Recognition of a Caloramator lipoprotein carrier protein by a helical minibinder

The target was the outer-membrane lipoprotein carrier protein from Caloramator, or possibly one domain of it, and the binder was a helical miniprotein of 88 residues.

Target sequence: MKYRLLIVLLLVLILGCSKKTEYDNAKAKLEKLKSYEALVEVDIYGNKGVSHYKTQQFFMEPNLIRIETISPSFLKGKILIFDGNKYYIFHPIINQKYSIEKVKDDDAFIFMGIIDKRIFLTQDAKYSYKKIDEKEYISIKVNLEESSPYRKYAEIYVDKETLLPKILVLYDDKENLRVNINFTEFKYNKAIDDKLFKGI

Starting binder sequence: MSEEEEKEVEELLDYIFKKLAKIEKNSGKNASKKEKKAMILSFLIDGVQEVAEIRDGKSLDEETLKKVAKELVDEFLEYLEKEEKKKK

Structure prediction before any mutation:
């Protein structure tokens, strides 16, 4: 029976070598995100109350973005597009469109409520488990560089089973909740028609 | 309005003006005066709404947003002139 210890050691090695942490799986899923479509509910928290918005988001690597406002009604049909070079905006309140050349990048994406995987994949990202309404999530929290005191930290909540993004949160410099973004329909890596990212 | 509320509004307006100044700097050379005014007004409408949301947790109605944003256009243009003079 001198092989019992060897067999146990082999089982430990096999189990240990094949085991991945749930955090590593969430990170890998986020790294492989190349495009998404999502229906989004945005809550903006002020000192005295909460504002509610609905948008539809389209994203495709490296940095193609389309955001359409669905509600409230006086903002319905607002469109923002980034085509990799320029921002195109249609603003329904003044019934005007315009464009802005963008030379610098991409920190602006998180402030538009787009999942910016690059900031969540940094070495400074903090992983934890968080529970919301009896459901447990993997949380990834980051400090936003070049930010305002009203938008200082970002946190993304990932479903433990699907590994899909579900909630994006922005905090102020006192860590008070300021923006809560629910992804109610998230289509991971679904093919997107390139025409959606062409100027208005 | 309390002294703390006035300071908060001033800080929010300064934040909005700094953001708009960066956007205006990146506007195309071929933009007409009319196109630049539309861009500034559009951004100020969004900025005034952001201030109202942070302070009050409510959006203003459309007519009020347009009125306040139009009043802020001149203040923003003065801000830009003052900022250019500081660089000299």
């Amino acid at each position: 029976m001198k092989y019992r210890l060897l067999i146990v050691l082999l089982l430990v090695l096999i189990l240990g070598c094949s085991k991945k942490t749930e955090y590593d799986n969430a990170k890998a899923k986020l790294e492989k995100l190349k495009s998404y479509e999502a229906l989004v509910e945005v809550d903006i928290y002020g000192n005295k109350g909460v504002s509610h918005y609905k948008t539809q988001q389209f994203f495709m690597e490296p940095n193609l973005i389309r955001i359409e406002t669905i509600s409230p009604s006086f903002l319905k049909g607002k469109i923002l597009i980034f085509d990799g070079n320029k921002y195109y905006i249609f603003h329904p309140i003044i019934n005007q469109k315009y464009s802005i050349e963008k030379v610098k990048d991409d920190d602006a994406f998180i402030f538009m409520g787009i999942i910016d995987k690059r900031i969540f994949l940094t070495q400074d990202a903090k992983y934890s488990y968080k529970k919301i309404d009896e459901k447990e999530y993997i949380s990834i929290k980051v400090n936003l560089e070049e930010s305002s005191p009203y938008r200082k930290y970002a946190e993304i909540y990932v479903d433990k089973e699907t590994l899909l993004p579900k909630i994006l949160v922005l905090y102020d410099d006192k860590e008070n909740l300021r923006v809560n973004i629910n992804f109610t329909e998230f289509k991971y890596n679904k093919a997107i028609d390139d025409k959606l990212f062409k100027g208005i | 309005m309390s002294e703390e509320e006035e300071k908060e509004v001033e800080e929010l307006l300064d934040y909005i003006f700094k953001k708009l100044a960066k956007i205006e700097k990146n506007s195309g050379k071929n933009a007409s005066k009319k196109e630049k005014k539309a861009m500034i007004l559009s951004f100020l409408i969004d900025g005034v709404q952001e201030v109202a949301e942070i302070r009050d947790g409510k959006s203003l109605d459309e007519e009020t947003l347009k009125k306040v944003a139009k009043e802020l256009v001149d203040e923003f243009l003065e801000y830009l002139e003052k900022e250019e003079k500081k660089k000299k």

The site lay across several strands of the target and their adjoining loops. It combined aromatic and aliphatic side chains, including Tyr53, Phe74, His91, Ile93, Ile94, Tyr98, Ile100 and Tyr150, with the positive charges of Lys48, Lys78 and Arg151. The binder's second helix made most of the starting contacts, assisted by the first and third helices and the loop preceding the third.

All structures and effects on binding described here were computed, and none was measured in an experiment. A script chose the substitutions, and each mutant was built on and compared with the baseline, the best design up to that point.

The first mutant was Tyr15His + Ser42Asn + Asp46Thr. Binder Tyr15 had grazed target Ser148, while binder Ser42 had rested against target His91 and Tyr98. Binder Asp46 had formed a salt bridge with target Lys78 and a hydrogen bond to target His91. Predicted affinity was much lower, and the complex could not be modelled reliably. Crowding at position 42 or loss of the charge pair could have contributed, but their effects were not separable.

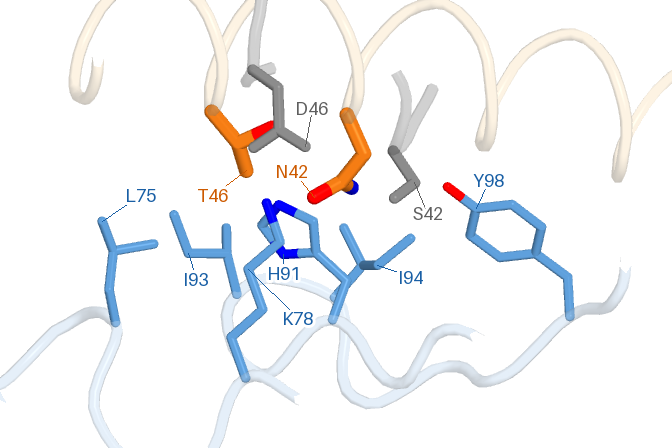
Ser42Asn and Asp46Thr overlaid on the baseline pose near target Lys78, His91 and Tyr98, with old side chains gray, new ones orange and target residues blue. Only one of the repeated predictions is pictured each time, with dashes for its possible hydrogen bonds; the text goes by what most predictions agree on, which may be fewer bonds.

Leu60Asp replaced a binder loop residue that lightly touched target Phe74. Predicted affinity fell sharply, and no dependable binding arrangement emerged. So faint a contact hardly explained the loss; the leucine may have supported the binder's own fold in a way that a charged group could not.

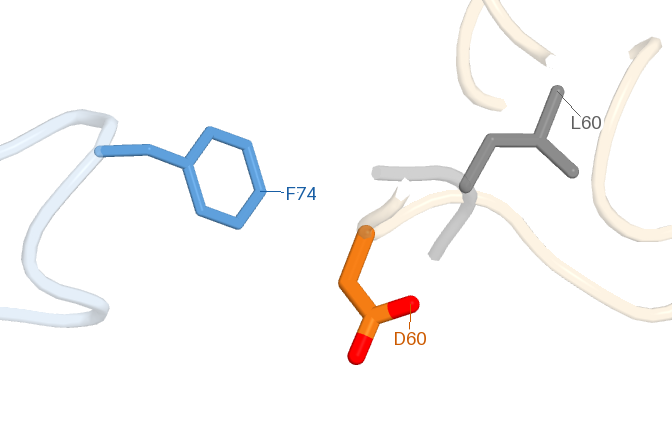
Leu60Asp overlaid on the baseline pose beside target Phe74.

Ser42Lys changed only the second-helix serine that lay against target His91 and Tyr98. The mutant had far lower predicted affinity and could not be placed on the target with confidence. A space suited to serine probably could not accommodate a long, charged side chain.

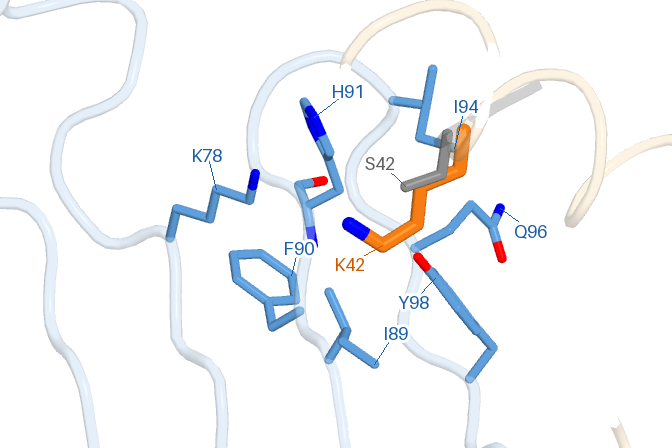
Ser42Lys overlaid on the baseline pose among target Lys78, His91 and Tyr98.

One helical turn along, Ile45Tyr altered the binder residue nestled against target His91 and Ile93. The result was a large drop in predicted affinity, with no trustworthy model of the complex. Isoleucine offers a compact hydrocarbon surface, and the longer, rigid phenol may have kept the helix from seating.

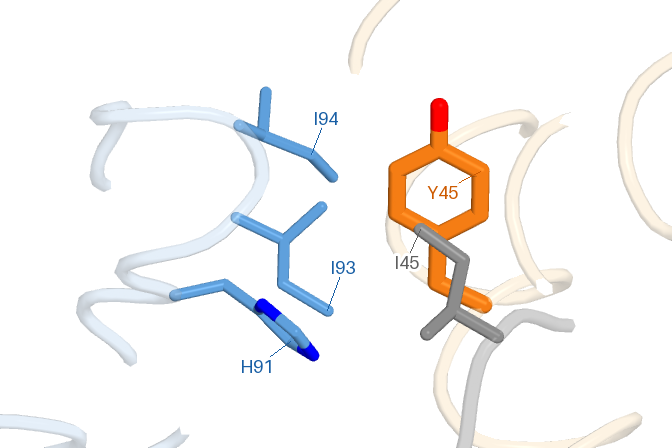
Ile45Tyr with target His91, Ile93 and Ile94.

Ser27Gly removed a side chain from the binder's first helix, at a position with no persistent target contact. Predicted affinity was higher, and this mutant became the baseline. The glycine formed a main-chain hydrogen bond with the backbone of target Glu101. Elsewhere, binder Glu8 gained a hydrogen bond to target Tyr150, and binder Met39 reached target Ile100. Glycine's small size and conformational freedom probably let the two backbones approach each other.

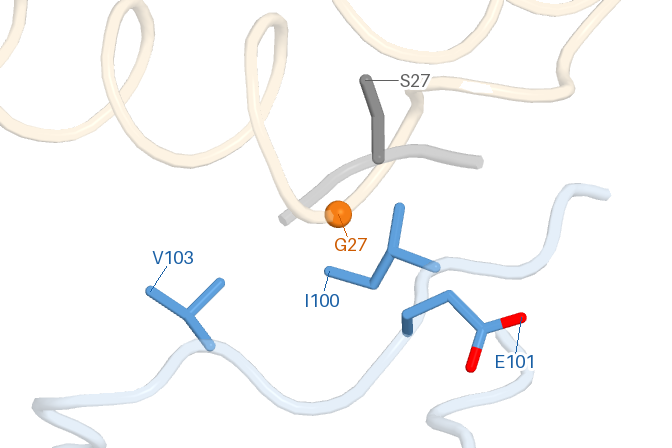
Ser27Gly beside target Ile100, Glu101 and Val103.

Glu24Asp + Arg55Val + Ser59Thr followed. Binder Glu24 had no regular partner on the target, binder Arg55 skimmed target Asn47 and Lys48, and binder Ser59 brushed target Ser51 and Phe74. Predicted affinity rose, and all three substitutions joined Ser27Gly in the baseline. Contacts at positions 24 and 55 stayed as before, whereas binder Thr59 now sat against target Phe74. Its added methyl group plausibly suited the aromatic ring, although no mutant isolated that contribution.

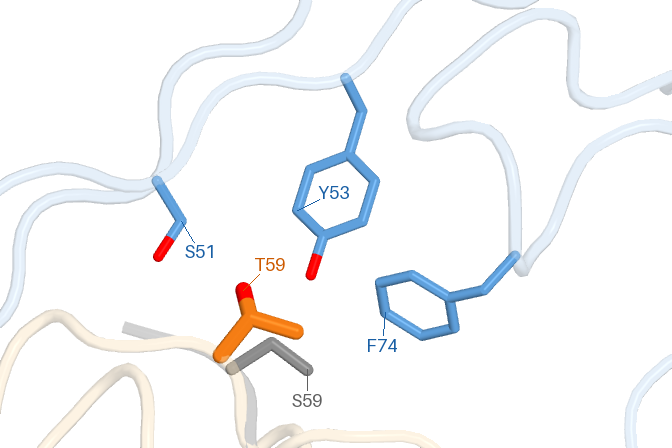
Ser59Thr with target Ser51, Tyr53 and Phe74.

Lys19Arg exchanged one positive side chain for another at a first-helix position that had no lasting contact with the target. Predicted affinity was essentially unchanged, so the baseline stood. The arginine just reached target Asp105, apparently too loosely for the opposite charges to add much.

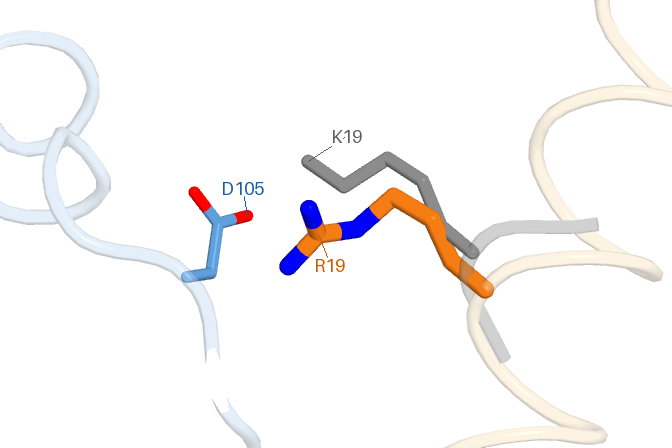
Lys19Arg near target Asp105.

In Asn26Tyr + Glu62Trp, the binder's asparagine had grazed target Val103, and its third-helix glutamate had lain against target Ile93. This pair gave much lower predicted affinity. The tyrosine found no stable partner, while the tryptophan contacted target Ile93 and Ile94. New packing appeared around target Ile100 and Val103, but binder Lys22 lost a salt bridge to target Asp105, and binder Leu41 and Ser42 lost their packing against target Ile94 and His91, respectively. The bulkier residues may have shifted the second helix out of place.

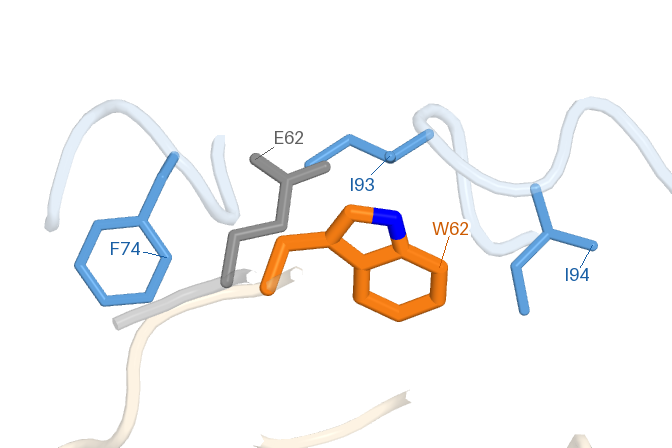
Glu62Trp with target Phe74, Ile93 and Ile94.

Glu5Asp + Lys19Arg shortened a first-helix glutamate that formed a salt bridge with target Lys48 and again replaced the unengaged binder Lys19. There was no appreciable change in predicted affinity, and neither substitution was kept. The aspartate preserved the salt bridge and the arginine made no sustained contact, suggesting that either acid could reach the flexible target lysine.

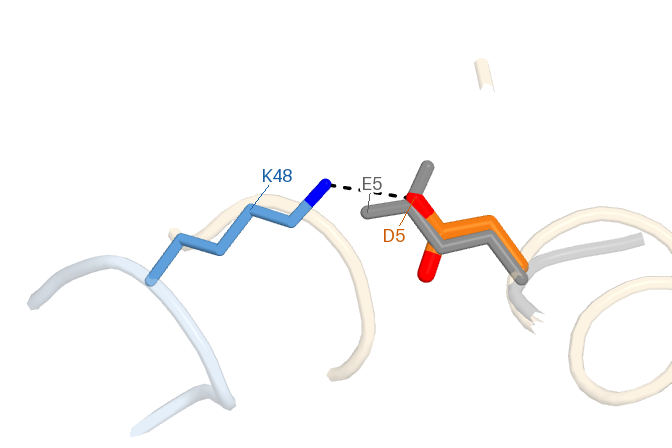
Glu5Asp opposite target Lys48.

Glu62Met replaced only the binder glutamate lying against target Ile93. Predicted affinity dropped steeply. The methionine settled against target Ile94 instead, and binder Thr59 and Asp61 gained contacts, but binder Lys22, Leu41 and Ser42 lost the same interactions as in the tryptophan-containing mutant. Both hydrophobic replacements had thus reached target Ile94 while binder Leu41 lost it, which suggested competition for a surface that the second helix already used.

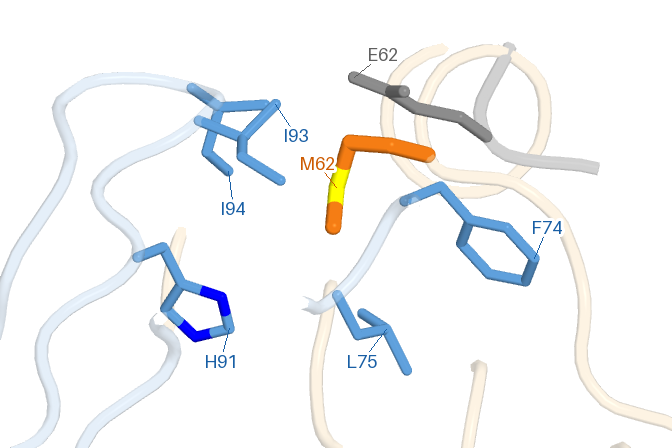
Glu62Met among target Phe74, His91, Ile93 and Ile94.

Glu5Asp + Lys58Glu + Glu63Lys involved the binder acid paired with target Lys48, a loop lysine that brushed target Ser51, and a third-helix glutamate with no consistent target contact. Predicted affinity stayed about level, and the baseline was retained. Each replacement behaved like its predecessor at the interface. Positions 58 and 63 were probably too peripheral for these charge reversals to matter.

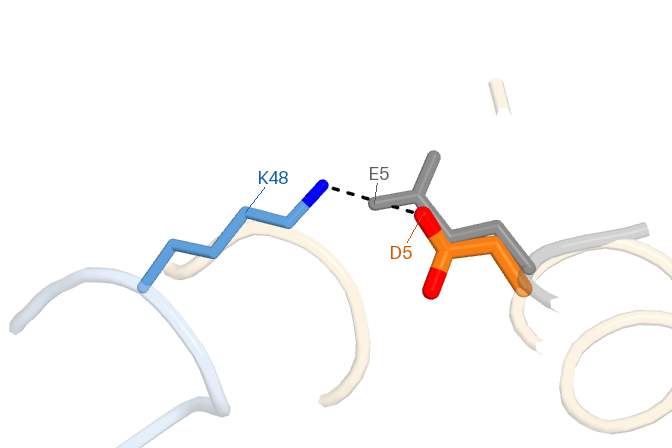
Glu5Asp, from the triple mutant, with target Lys48.

Ser42Asp put an acid in place of the binder serine held against target His91 and Tyr98. Predicted affinity was far lower, and the bound geometry was uncertain. Lysine and aspartate had now each been damaging alone, and asparagine had appeared in a damaging combination. Because these residues differ in charge but are all larger than serine, limited room was the simplest shared explanation.

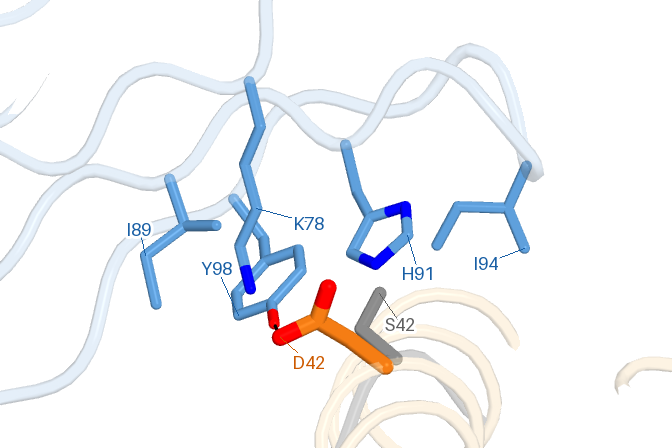
Ser42Asp among target Lys78, His91 and Tyr98.

Met39Lys changed a second-helix residue that covered target Tyr98 and Ile100. It lowered predicted affinity, though less severely than the substitutions at position 42. The lysine kept both contacts and binder Thr59 gained one with target Tyr53, but binder Ser42 lost its packing against target His91, and binder Gln49 its hydrogen bond to target Tyr53. Lysine's methylene groups could presumably mimic methionine, while its charged tip suited this largely nonpolar patch less well.

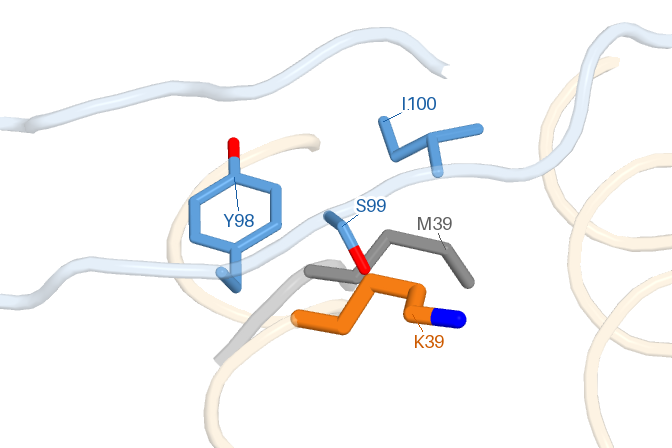
Met39Lys over target Tyr98, Ser99 and Ile100.

Ile23Leu + Gly57Ser + Leu65Phe spanned three parts of the binder. The isoleucine had contacted target Ile100, the loop glycine had skirted target Gly46, Gly49, Val50 and Ser51, and the leucine had leaned on target Phe74. A large loss of predicted affinity followed, with no reliable placement of the binder. Altered hydrophobic shapes or a less flexible loop could have been responsible, but the combination left the cause unresolved.

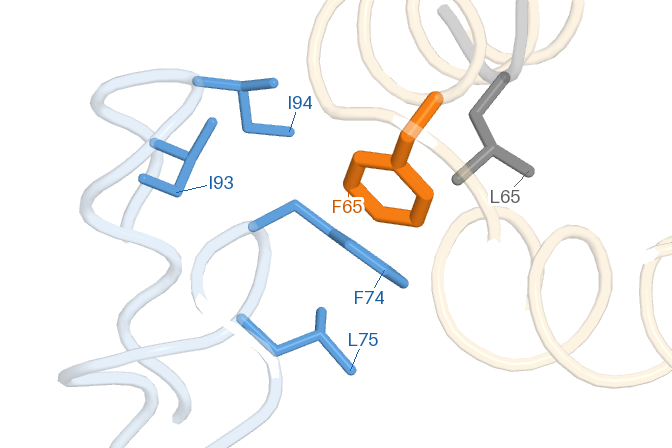
Leu65Phe near target Phe74, Leu75, Ile93 and Ile94.

Glu5Asp + Lys19Arg + Lys58Glu regrouped three earlier substitutions. Binder Glu5 had formed a salt bridge with target Lys48, binder Lys19 had lacked a regular partner, and binder Lys58 had lightly touched target Ser51. Predicted affinity hardly moved, leaving the baseline in place. The aspartate kept the bridge, the arginine remained unengaged, and the new glutamate only brushed the same serine. As in the earlier combinations, these positions seemed to tolerate the changes without profiting from them.

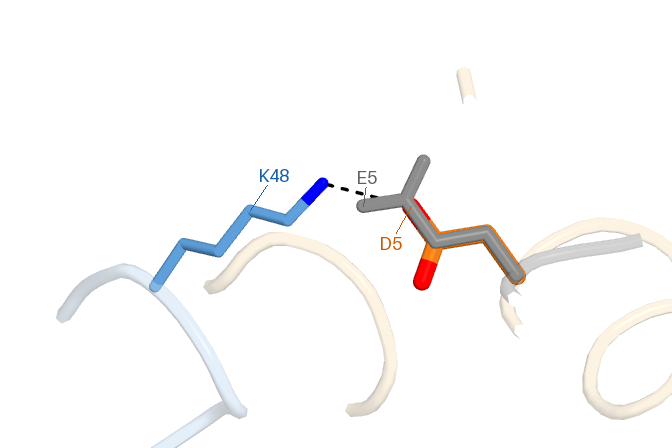
Binder Glu5Asp facing target Lys48.

Ile45Tyr + Asp46Leu replaced neighbours on the second helix, the first packed against target His91 and Ile93, the second bonded to target Lys78 and His91. Predicted affinity was much lower, and modelling gave no convincing complex. The tyrosine had been enough to do this alone, so the separate cost of removing the acid remained unknown.

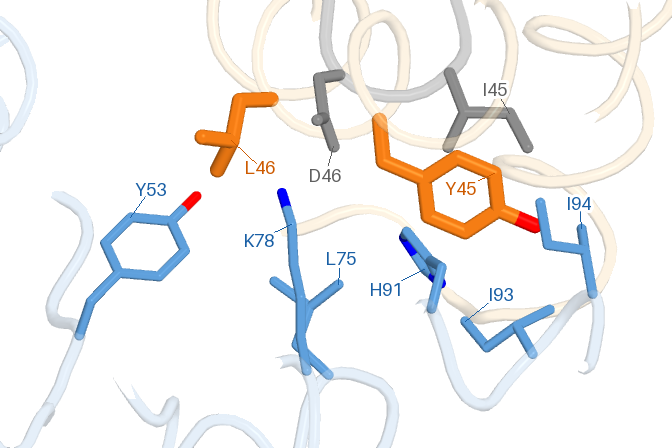
Ile45Tyr + Asp46Leu with target Tyr53, Lys78, His91 and Ile93.

Glu5Asp + Asp56Leu altered two binder acids that each formed a salt bridge with target Lys48. The mutant had higher predicted affinity, and both substitutions entered the baseline. Binder Asp5 kept its bridge, whereas Leu56, at the end of the second helix, only grazed the lysine. Binder Ala38 gained packing against target Tyr98 and binder Thr59 a hydrogen bond to target Ser51, while binder Gln49 lost its bond to target Tyr53. One acid apparently sufficed for the lysine, perhaps because exposed charge pairs compete with water. Glu5Asp had previously appeared only in neutral combinations, but neither substitution was tested alone, so the gain belonged to the pair.

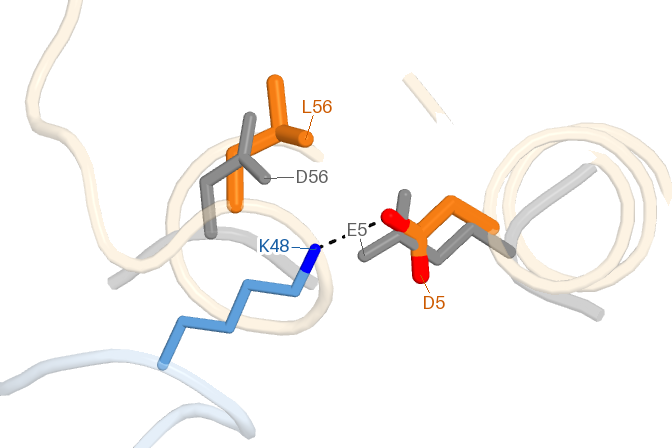
Glu5Asp + Asp56Leu with target Lys48.

Asp5Glu + Gln49Lys + Ile54Lys restored the longer acid opposite target Lys48 and introduced two lysines. Binder Gln49 had lightly touched target Tyr53 and Phe74, while binder Ile54 had rested on target Tyr150 and shared a backbone hydrogen bond with target Asn47. Predicted affinity fell far below that of the baseline, and no well-defined complex was obtained. Lost hydrophobic packing and added positive charge near a basic part of the target were both plausible causes.

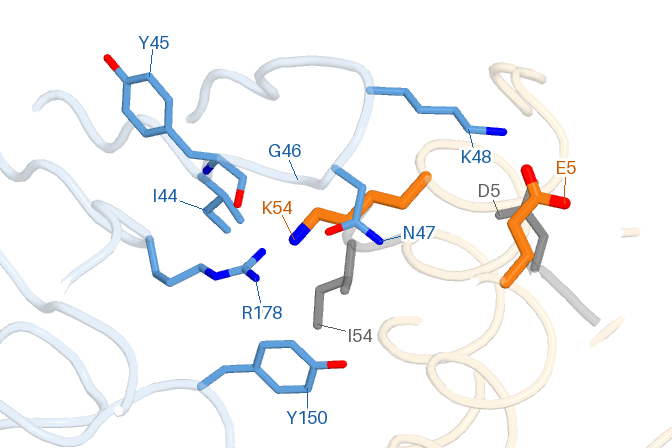
Ile54Lys and Asp5Glu overlaid on the baseline pose near target Asn47, Lys48, Tyr150 and Arg178.

The best design was therefore the baseline carrying Glu5Asp + Glu24Asp + Ser27Gly + Arg55Val + Asp56Leu + Ser59Thr. Its predicted affinity was much higher than that of the starting binder, and its interface was modelled with confidence.

Final binder sequence: MSEEDEKEVEELLDYIFKKLAKIDKNGGKNASKKEKKAMILSFLIDGVQEVAEIVLGKTLDEETLKKVAKELVDEFLEYLEKEEKKKK

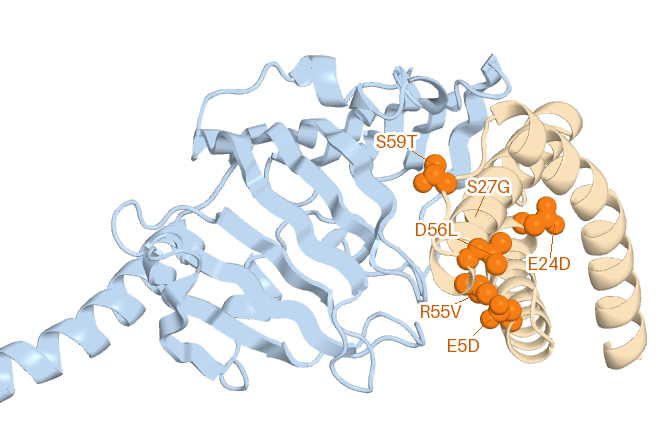
The final complex, with the target pale blue, the binder pale orange and the side chains that differ from the start as orange spheres.

The predictions favored a binder that preserved the close fit of its second helix: nonpolar Met39 over target Tyr98 and Ile100, small Ser42 against target His91 and Tyr98, and compact Ile45 against target His91 and Ile93. Binder Leu41 on target Ile94, binder Asp46 paired with target Lys78, and binder Ile54 on target Tyr150 completed this face, although none was changed alone. Around it, the favored binder had glycine at 27 to meet the target backbone, leucine at 60 and glutamate at 62. Threonine at 59 beside target Phe74, and leucine at 56 with an acid retained at 5, were supported only in combinations. The changes to avoid were larger side chains at 42, tyrosine at 45, lysine at 39, aspartate at 60 and large hydrophobic residues at 62, where new contacts came with the loss of established ones along the second helix.